Scientist: The binder covers an exposed strand near the start of the target chain, the loop after it, one side of a helix and the chain's far end. The target is a C-type lectin domain-containing protein from Percomorphaceae, and the design is a 73-residue minibinder.

Target sequence: DHMSSCYAYNNYKPPNQRTWEEAREDCRRKNSDLTVVSNQTEKDHVNTQSPSEEGINGYWIGLRAVEGTWKWIDGSNLTDQTWIQQQAATDGYCVTSLNGRGWNTAICGDKNAWICEKKALSV

Starting binder: DEEELDRAEELAERWAAEQARRGVRRGRKIIEVNGIRFVIELERKGPNTLRMRLYPEDDPDRNQIIFIVYSLN

Predicted structure:
């Protein structure tokens, strides 16, 4: 069953940016979670719609290094390793998206903008 | 005011859904939550995609851009 998705880009600049964990908590309060990307079409959408603005160096998505692997917050592993070529999965690193640049790695404790995803109600 | 923003998001999403059902291409609304005013700007970006901007009236740099991508199924 195809369901609608709602992607909320929190376009906050310093000092309103958050660490990966804080960003995830924000999404969870809003009955959502950081975005999980399951196919190339969704990846292209997320990347092209990540607004590039002064002060924003990336948007956290729901992907981080866990025990040497890039793991989504839903528990699945990143299946296409070509999506992240900057470095191997190293504890303490999380992933950002930005239009034009695509996916990049950053220290999870850094502060960035972020993207929450939830299913939208059909109208 | 974090609680107010969360409530404003919920109200904005419901309003956007109502506008989508009405076929609205663009819209703007001001809502108030506990004395804080939020601006909602809505634009249809495609047959199944709405783009919404939500921000406090007195601090537009604290904005969210919300894409609602829905199916006609």
């Amino acid at each position: 069953d195809h369901m609608s998705s709602c992607y909320a880009y929190n376009n906050y600049k310093p000092p309103n940016q958050r660490t990966w964990e804080e960003a995830r908590e924000d999404c969870r309060r809003k009955n959502s979670d950081l975005t999980v990307v399951s196919n190339q079409t969704e990846k292209d959408h997320v990347n092209t719609q990540s607004p590039s603005e002064e002060g924003i160096n990336g948007y956290w998505i729901g992907l981080r290094a866990v025990e040497g692997t890039w793991k989504w917050i839903d528990g699945s592993n990143l299946t296409d390793q070509t999506w992240i070529q900057q470095q191997a999965a190293t504890d303490g690193y999380c992933v950002t998206s930005l239009n034009g640049r695509g996916w990049n790695t950053a220290i999870c404790g850094d502060k960035n903008a972020w993207i929450c995803e939830k299913k939208a109600l059909s109208v | 005011d974090e609680e107010e923003l969360d409530r404003a998001e919920e109200l904005a999403e419901r309003w956007a859904a109502e506008q989508a059902r009405r076929g609205v291409r663009r819209g703007r609304k001001i809502i108030e939550v506990n004395g804080i005013r939020f601006v909602i700007e809505l634009e249809r970006k495609g047959p199944n995609t709405l783009r919404m901007r939500l921000y406090p009236e007195d601090d537009p740099d604290r904005n969210q851009i919300i894409f609602i991508v829905y199916s006609l199924n």

How do they fit together?

Colleague: The binder's fourth strand pairs with the backbone of target S5, Y7 and Y9, while its first helix sets acidic side chains against target R18, R29, K30 and K118. All structures and binding outcomes here are computed, and none is measured in an experiment. Each variant is compared with the working design, the best binder up to that point.

Scientist: In that fourth strand, I66 rests on target A8 and Y70 on target S4. What do I66->P and Y70->R do together?

Colleague: The variant ranks worse, and its placement on the target is uncertain. Proline lacks a backbone amide hydrogen and may disrupt the strand, but the effects of these mutations can't be separated.

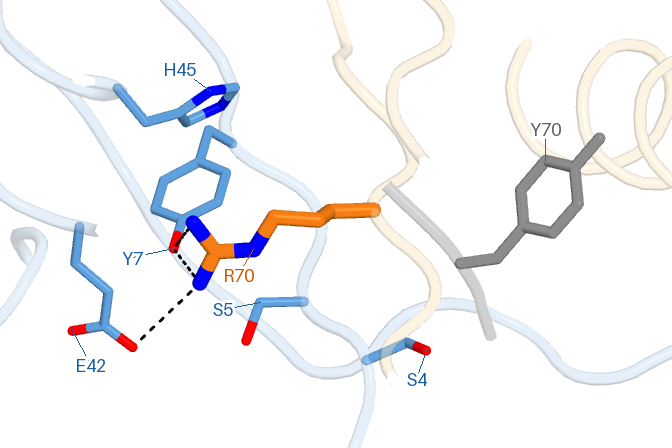
Y70->R near target S4, S5 and Y7, with the old side chain gray, the new one orange and target residues blue. The close-ups each come from a single predicted structure, whose polar contacts are dashed; the text goes by what most predictions agree on, which may be fewer bonds.

Scientist: Binder E13 forms a salt bridge with target K118, and binder V69 pairs with target S5 while touching Y7. How about E13->W with V69->H?

Colleague: Predicted binding is reduced, again without a reliable pose. Losing the charge pair or putting a more polar group into the strand could each be responsible.

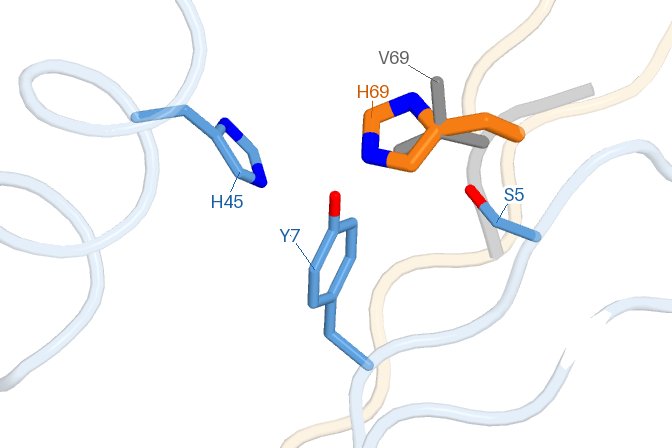
V69->H beside target S5, Y7 and H45.

Scientist: In the binder loop before that strand, R62 lies against target Y12 and N16. What happens with R62->L?

Colleague: Predicted binding is essentially unchanged, so arginine stays. Leucine reaches the same target residues, which suggests that the positive charge adds little here.

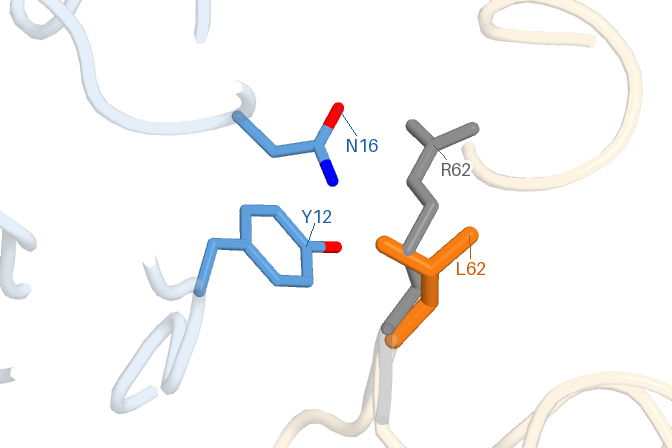
R62->L with target Y12 and N16.

Scientist: Binder Q64 hydrogen-bonds to target N10 and sits against both N10 and Y12. And Q64->L?

Colleague: It ranks about the same and isn't kept. Leucine still touches target N10, but the hydrogen bond and Y12 contact go, as does binder E9's packing against target K30. That hydrogen bond may gain little over bonding to water.

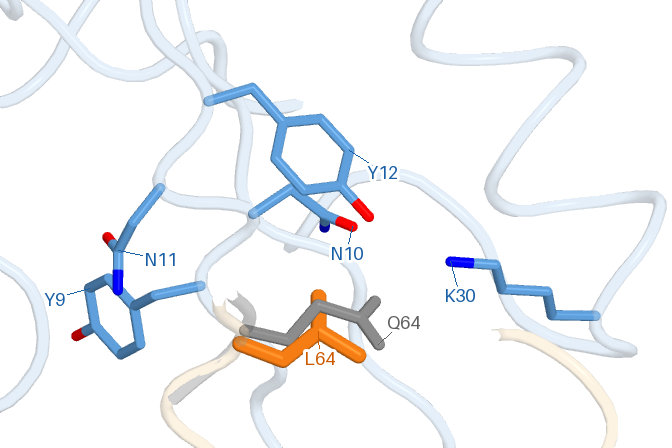
Q64->L among target N10, Y12 and K30.

Scientist: Back at binder R62, against target Y12 and N16, what does R62->T give?

Colleague: Again there is no real change in rank, and arginine remains. Threonine only grazes target N11, Y12 and N16, and binder Q64 and I65 stop packing against target Y12 and N11, respectively. Side-chain contact at position 62 seems dispensable.

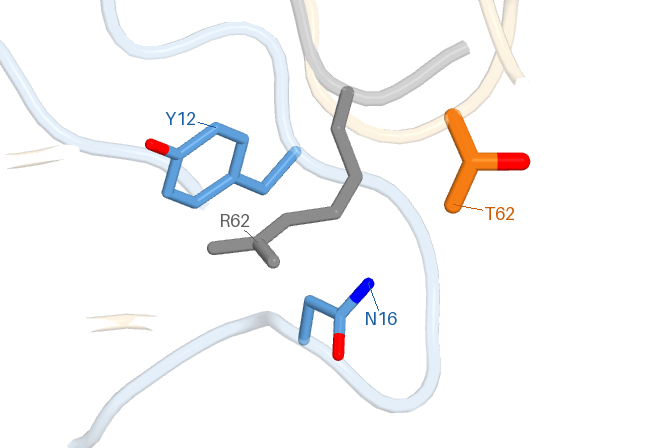
R62->T next to target Y12 and N16.

Scientist: Binder I65 pairs with the backbone of target Y9 and leans on N11. How does I65->E fare?

Colleague: It ranks far worse, and no dependable pose emerges. Glutamate favors strands less than isoleucine does and would be costly to shield from water, so it may undermine the pairing.

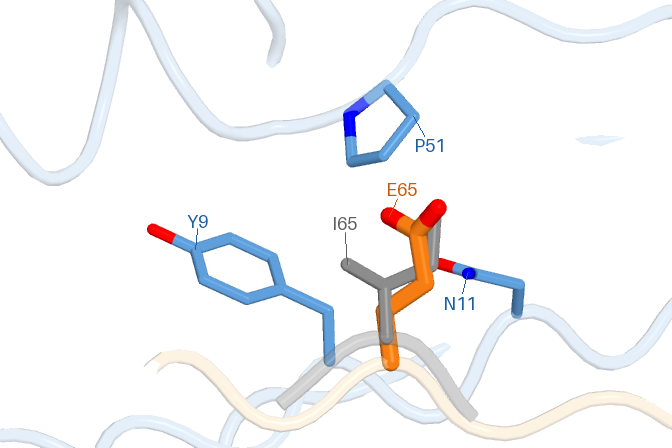
I65->E near target Y9, N11 and P51, with the variant laid onto the earlier design's pose.

Scientist: And I65->L, at the same spot by target Y9 and N11?

Colleague: Predicted affinity is lower. Leucine keeps the backbone bond to target Y9 but loses the N11 contact. Binder N63 also loses its backbone bond to target N11, and binder Y70 leaves target S4. Being hydrophobic is apparently not enough, and isoleucine's branching near the backbone may matter.

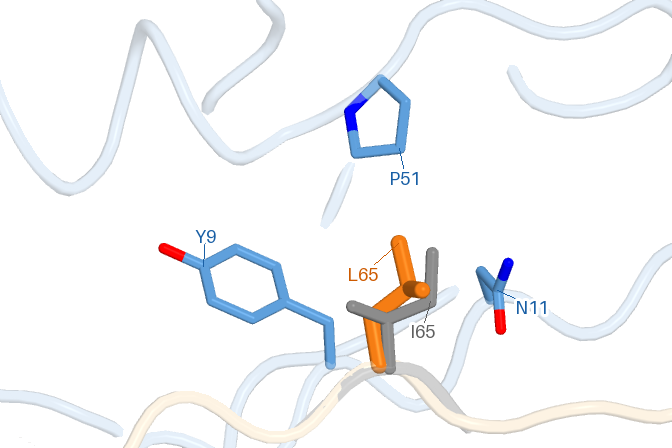
I65->L alongside target Y9, N11 and P51.

Scientist: On the binder helix, E9 lies along target K30 and forms a salt bridge with it. What about E9->N?

Colleague: That underperforms in silico. The shorter, neutral asparagine hardly reaches target K30, so the lost charge pair is a likely cause. Binder N63's backbone bond to target N11 and binder Y70's contact with target S4 disappear too.

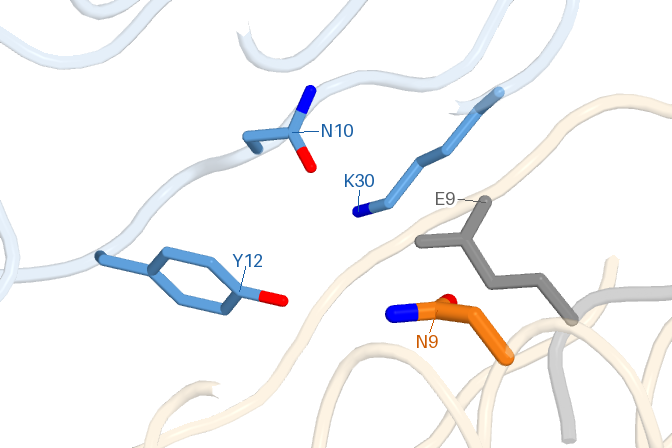
E9->N facing target N10, Y12 and K30.

Scientist: Binder N63 holds target N11 through backbone pairing and further hydrogen bonding. What follows from N63->S?

Colleague: It ranks worse, so the start is still the working design. Serine only skims target N11 and Y12, while binder R62 and Y70 come away from target Y12 and S4. Asparagine probably helps seat the loop in this pose.

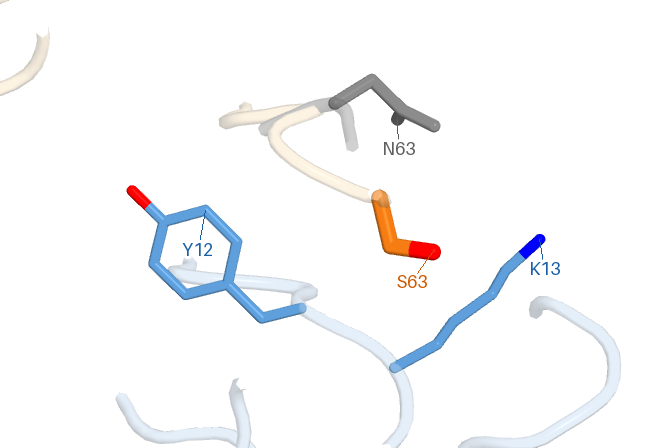
N63->S near target Y12 and K13, with the old binder laid onto the new pose.

Scientist: Binder R51, in the third strand, has no steady target contact, and binder S71 just brushes target H2 and S4. What of R51->Q with S71->F?

Colleague: The pair ranks better and becomes the working design. In a shifted pose, binder F71 lies against target Y7 and H45 and bonds to the backbone of S4 and S5. Binder Q51 grazes target Q49, and binder L72 meets target M3. In exchange, binder N63 releases target N11 and binder R62 leaves target Y12. The new aromatic packing is a plausible reason, though neither mutation is assessed alone.

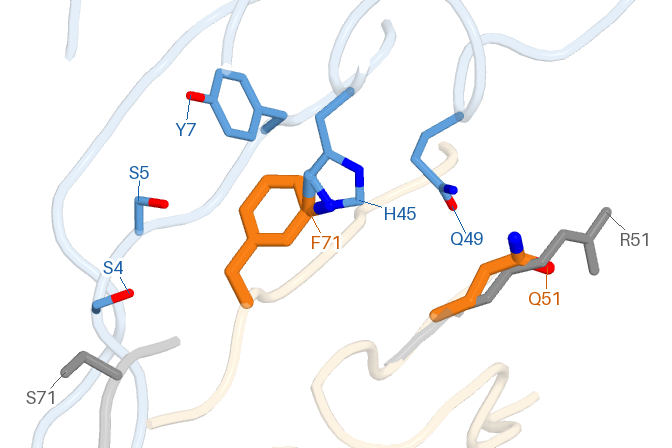
S71->F and R51->Q with target Y7, H45 and Q49, the old binder overlaid on the new pose.

Scientist: Binder F67 now pairs with the backbone of target Y9 and touches Y9 and P51. How does F67->M compare?

Colleague: Predicted affinity is higher, and methionine is carried forward. It makes the same contacts, so these don't explain the gain. Elsewhere, target D1 picks up a salt bridge from binder R44 and packing from binder L72, which may contribute.

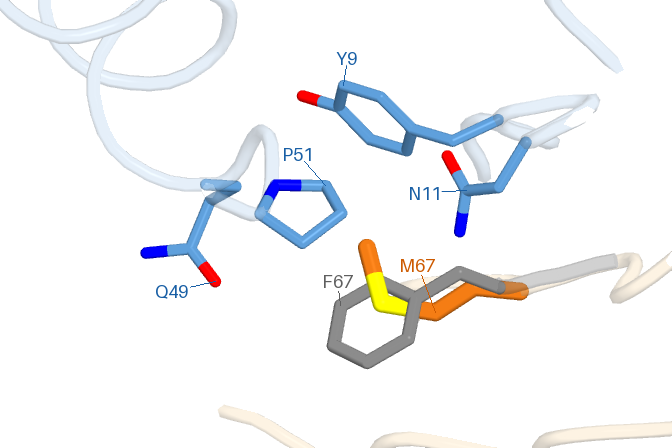
F67->M beside target Y9, Q49 and P51.

Scientist: In this design, binder Y70 sits against target M3 and C6. What does Y70->E do?

Colleague: It is computed to be unfavorable. The binder shifts, with E70 bonding to the backbone of target S4 and S5, and binder Q64 and I66 pairing with target N11 and Y9. Salt bridges to target K118 and D1 are lost, along with a backbone bond to K13. The tyrosine ring may help set how the strands line up.

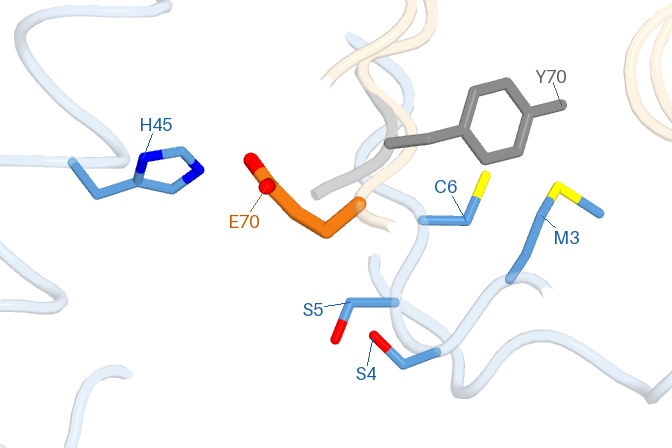
Y70->E among target M3, S4, S5 and C6.

Scientist: A17, on the binder helix, touches target L121. And A17->V?

Colleague: This variant outperforms the working design in silico and replaces it. Valine also touches target L121, and binder L5 gains target Y12, although the salt bridges to target K118 and D1 go, as does binder M67's contact with target P51. A larger nonpolar group may fit better against the target's hydrophobic tail.

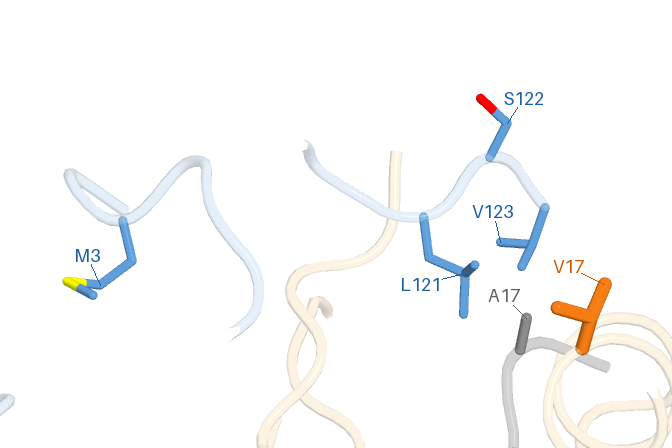
A17->V near target L121, S122 and V123.

Scientist: Binder Q64 now lies against target Y12 and N16, and binder Y70 against target C6 and L121. What comes of Q64->P with Y70->H?

Colleague: Predicted binding is greatly reduced. The pose moves, with proline against target N11, and histidine pairing with target S5, touching Y7 and hydrogen-bonding to H45. Binder V17 and L5 lose target L121 and Y12, while other contacts form. Either a strand distorted by proline or the missing tyrosine could account for it.

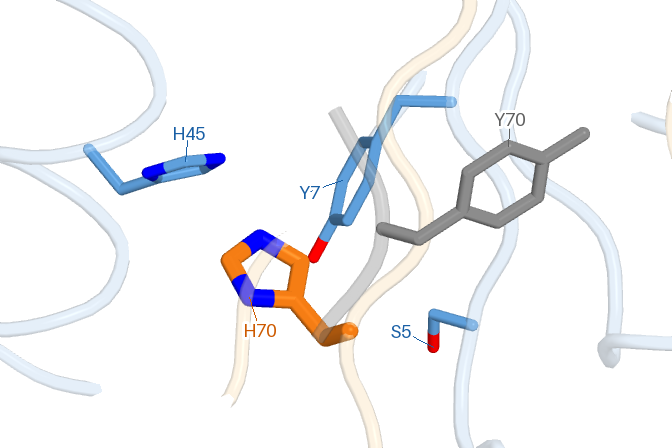
Y70->H by target S5, Y7 and H45, with the old binder superimposed on the new pose.

Scientist: What about Y70->E in the current working design, where the tyrosine contacts target C6 and L121?

Colleague: Here it ranks far worse. Glutamate lies against target H45 instead, and new binder contacts with target N16, N11 and C6 don't compensate. A charged group is probably a poor match for the nonpolar patch that tyrosine covers.

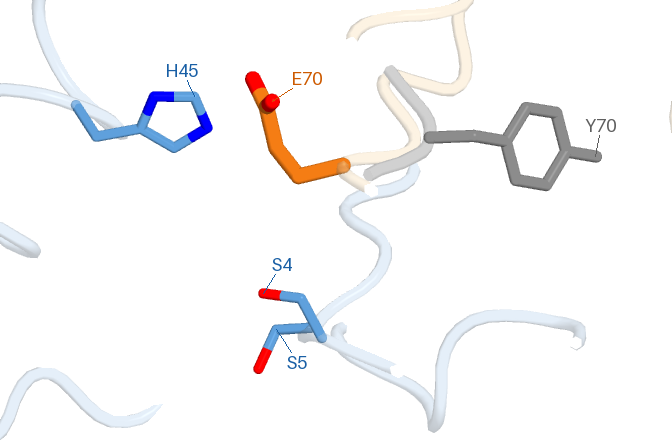
Y70->E near target S4, S5 and H45, with the old binder laid onto the new pose.

Scientist: Binder F71 currently touches target S4 and A120 and pairs with the backbone of L121. How does F71->T do?

Colleague: Predicted affinity is much lower. Threonine has only a backbone hydrogen bond to target S4, and binder V17 loses target L121. In this setting, the ring seems to help hold the binder against the target's tail.

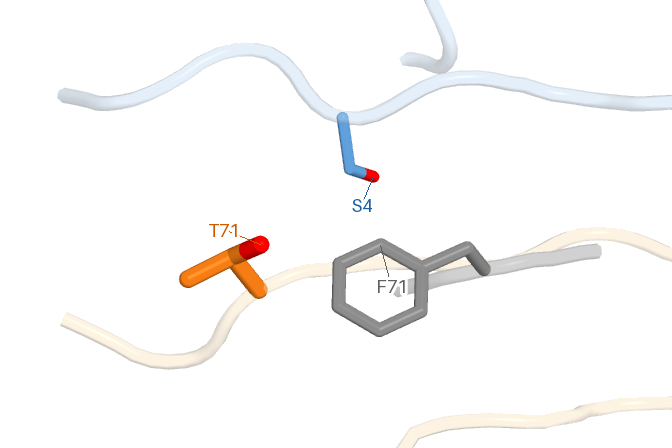
F71->T beside target S4, with the old binder overlaid on the new pose.

Scientist: And Y70->L, replacing the ring that rests on target C6 and L121?

Colleague: It is computed to be strongly unfavorable. Leucine pairs with target S5 and lies against Y7 and H45, while binder V17 trades target L121 for V123. Like glutamate and histidine, it ends up away from tyrosine's patch, so tyrosine's size and shape probably matter beyond hydrophobicity.

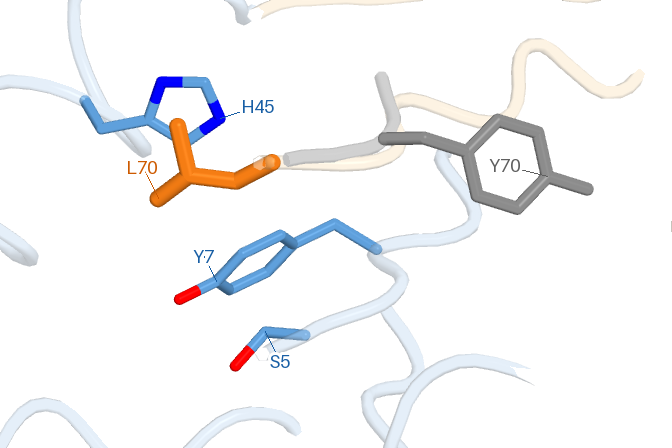
Y70->L with target S5, Y7 and H45, the old binder superimposed on the new pose.

Scientist: Binder M67 pairs with and rests on target Y9, and binder F71 contacts target S4, A120 and L121. What happens with M67->W plus F71->T?

Colleague: Predicted binding is improved, and both are kept. The pose shifts so that tryptophan spans target M3, Y9, H45 and Q49 and pairs with Y7, while threonine bonds to the backbone of target L121 and V123. Binder V17 moves to target V123, and binder N63 regains its backbone bond to target N11. Since F71->T alone ranks far worse, tryptophan makes the difference, perhaps by anchoring an alignment that suits threonine. Whether threonine itself helps is unknown.

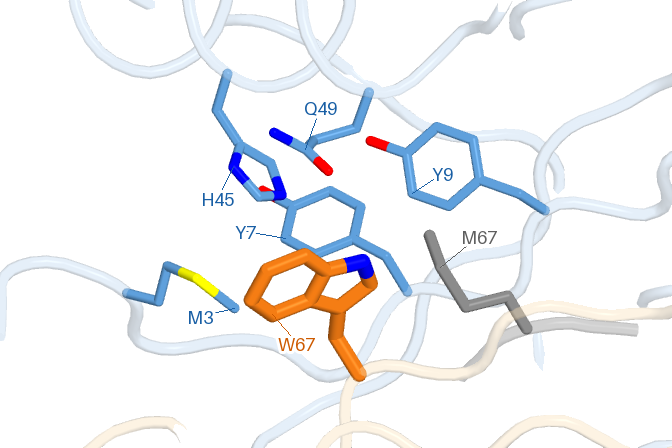
M67->W among target M3, Y7, Y9, H45 and Q49, with the old binder laid onto the new pose.

Scientist: Which design ranks best overall?

Colleague: That one, which differs from the start by A17->V, R51->Q, F67->W and S71->T. It ranks far better than the start, and its interface is predicted with confidence.

Final binder: DEEELDRAEELAERWAVEQARRGVRRGRKIIEVNGIRFVIELERKGPNTLQMRLYPEDDPDRNQIIWIVYTLN

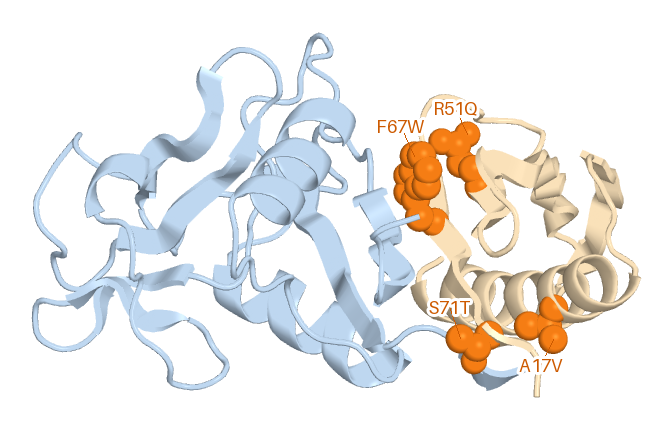
The whole final complex, with the target pale blue, the binder pale orange and side chains that differ from the start as orange spheres.

Scientist: So what does this target want from a binder?

Colleague: The predictions favor a binder strand that pairs with both ends of the target chain. Binder N63, I65 and W67 follow target N11, Y9 and Y7, while binder V69, T71 and N73 bond to target L121 and V123. Along that stretch they favor asparagine at 63, isoleucine at 65, a broad tryptophan at 67 and tyrosine at 70, against the target's nonpolar tail. Position 71 depends on context, with threonine favored only in combination with W67.

On the binder helix, they favor valine at 17 and acidic residues facing the target's basic ones, especially binder E9 opposite target K30. Binder E2, D6 and E13 also form modelled salt bridges, though no variant isolates them. In the starting design, position 62 tolerates leucine or threonine and position 64 tolerates leucine, without predicted gain.

The predictions argue against glutamate or leucine at 65 or 70, and against shorter side chains at 9 or 63. Proline in the pairing strand also looks best avoided, although that evidence comes only from paired mutations.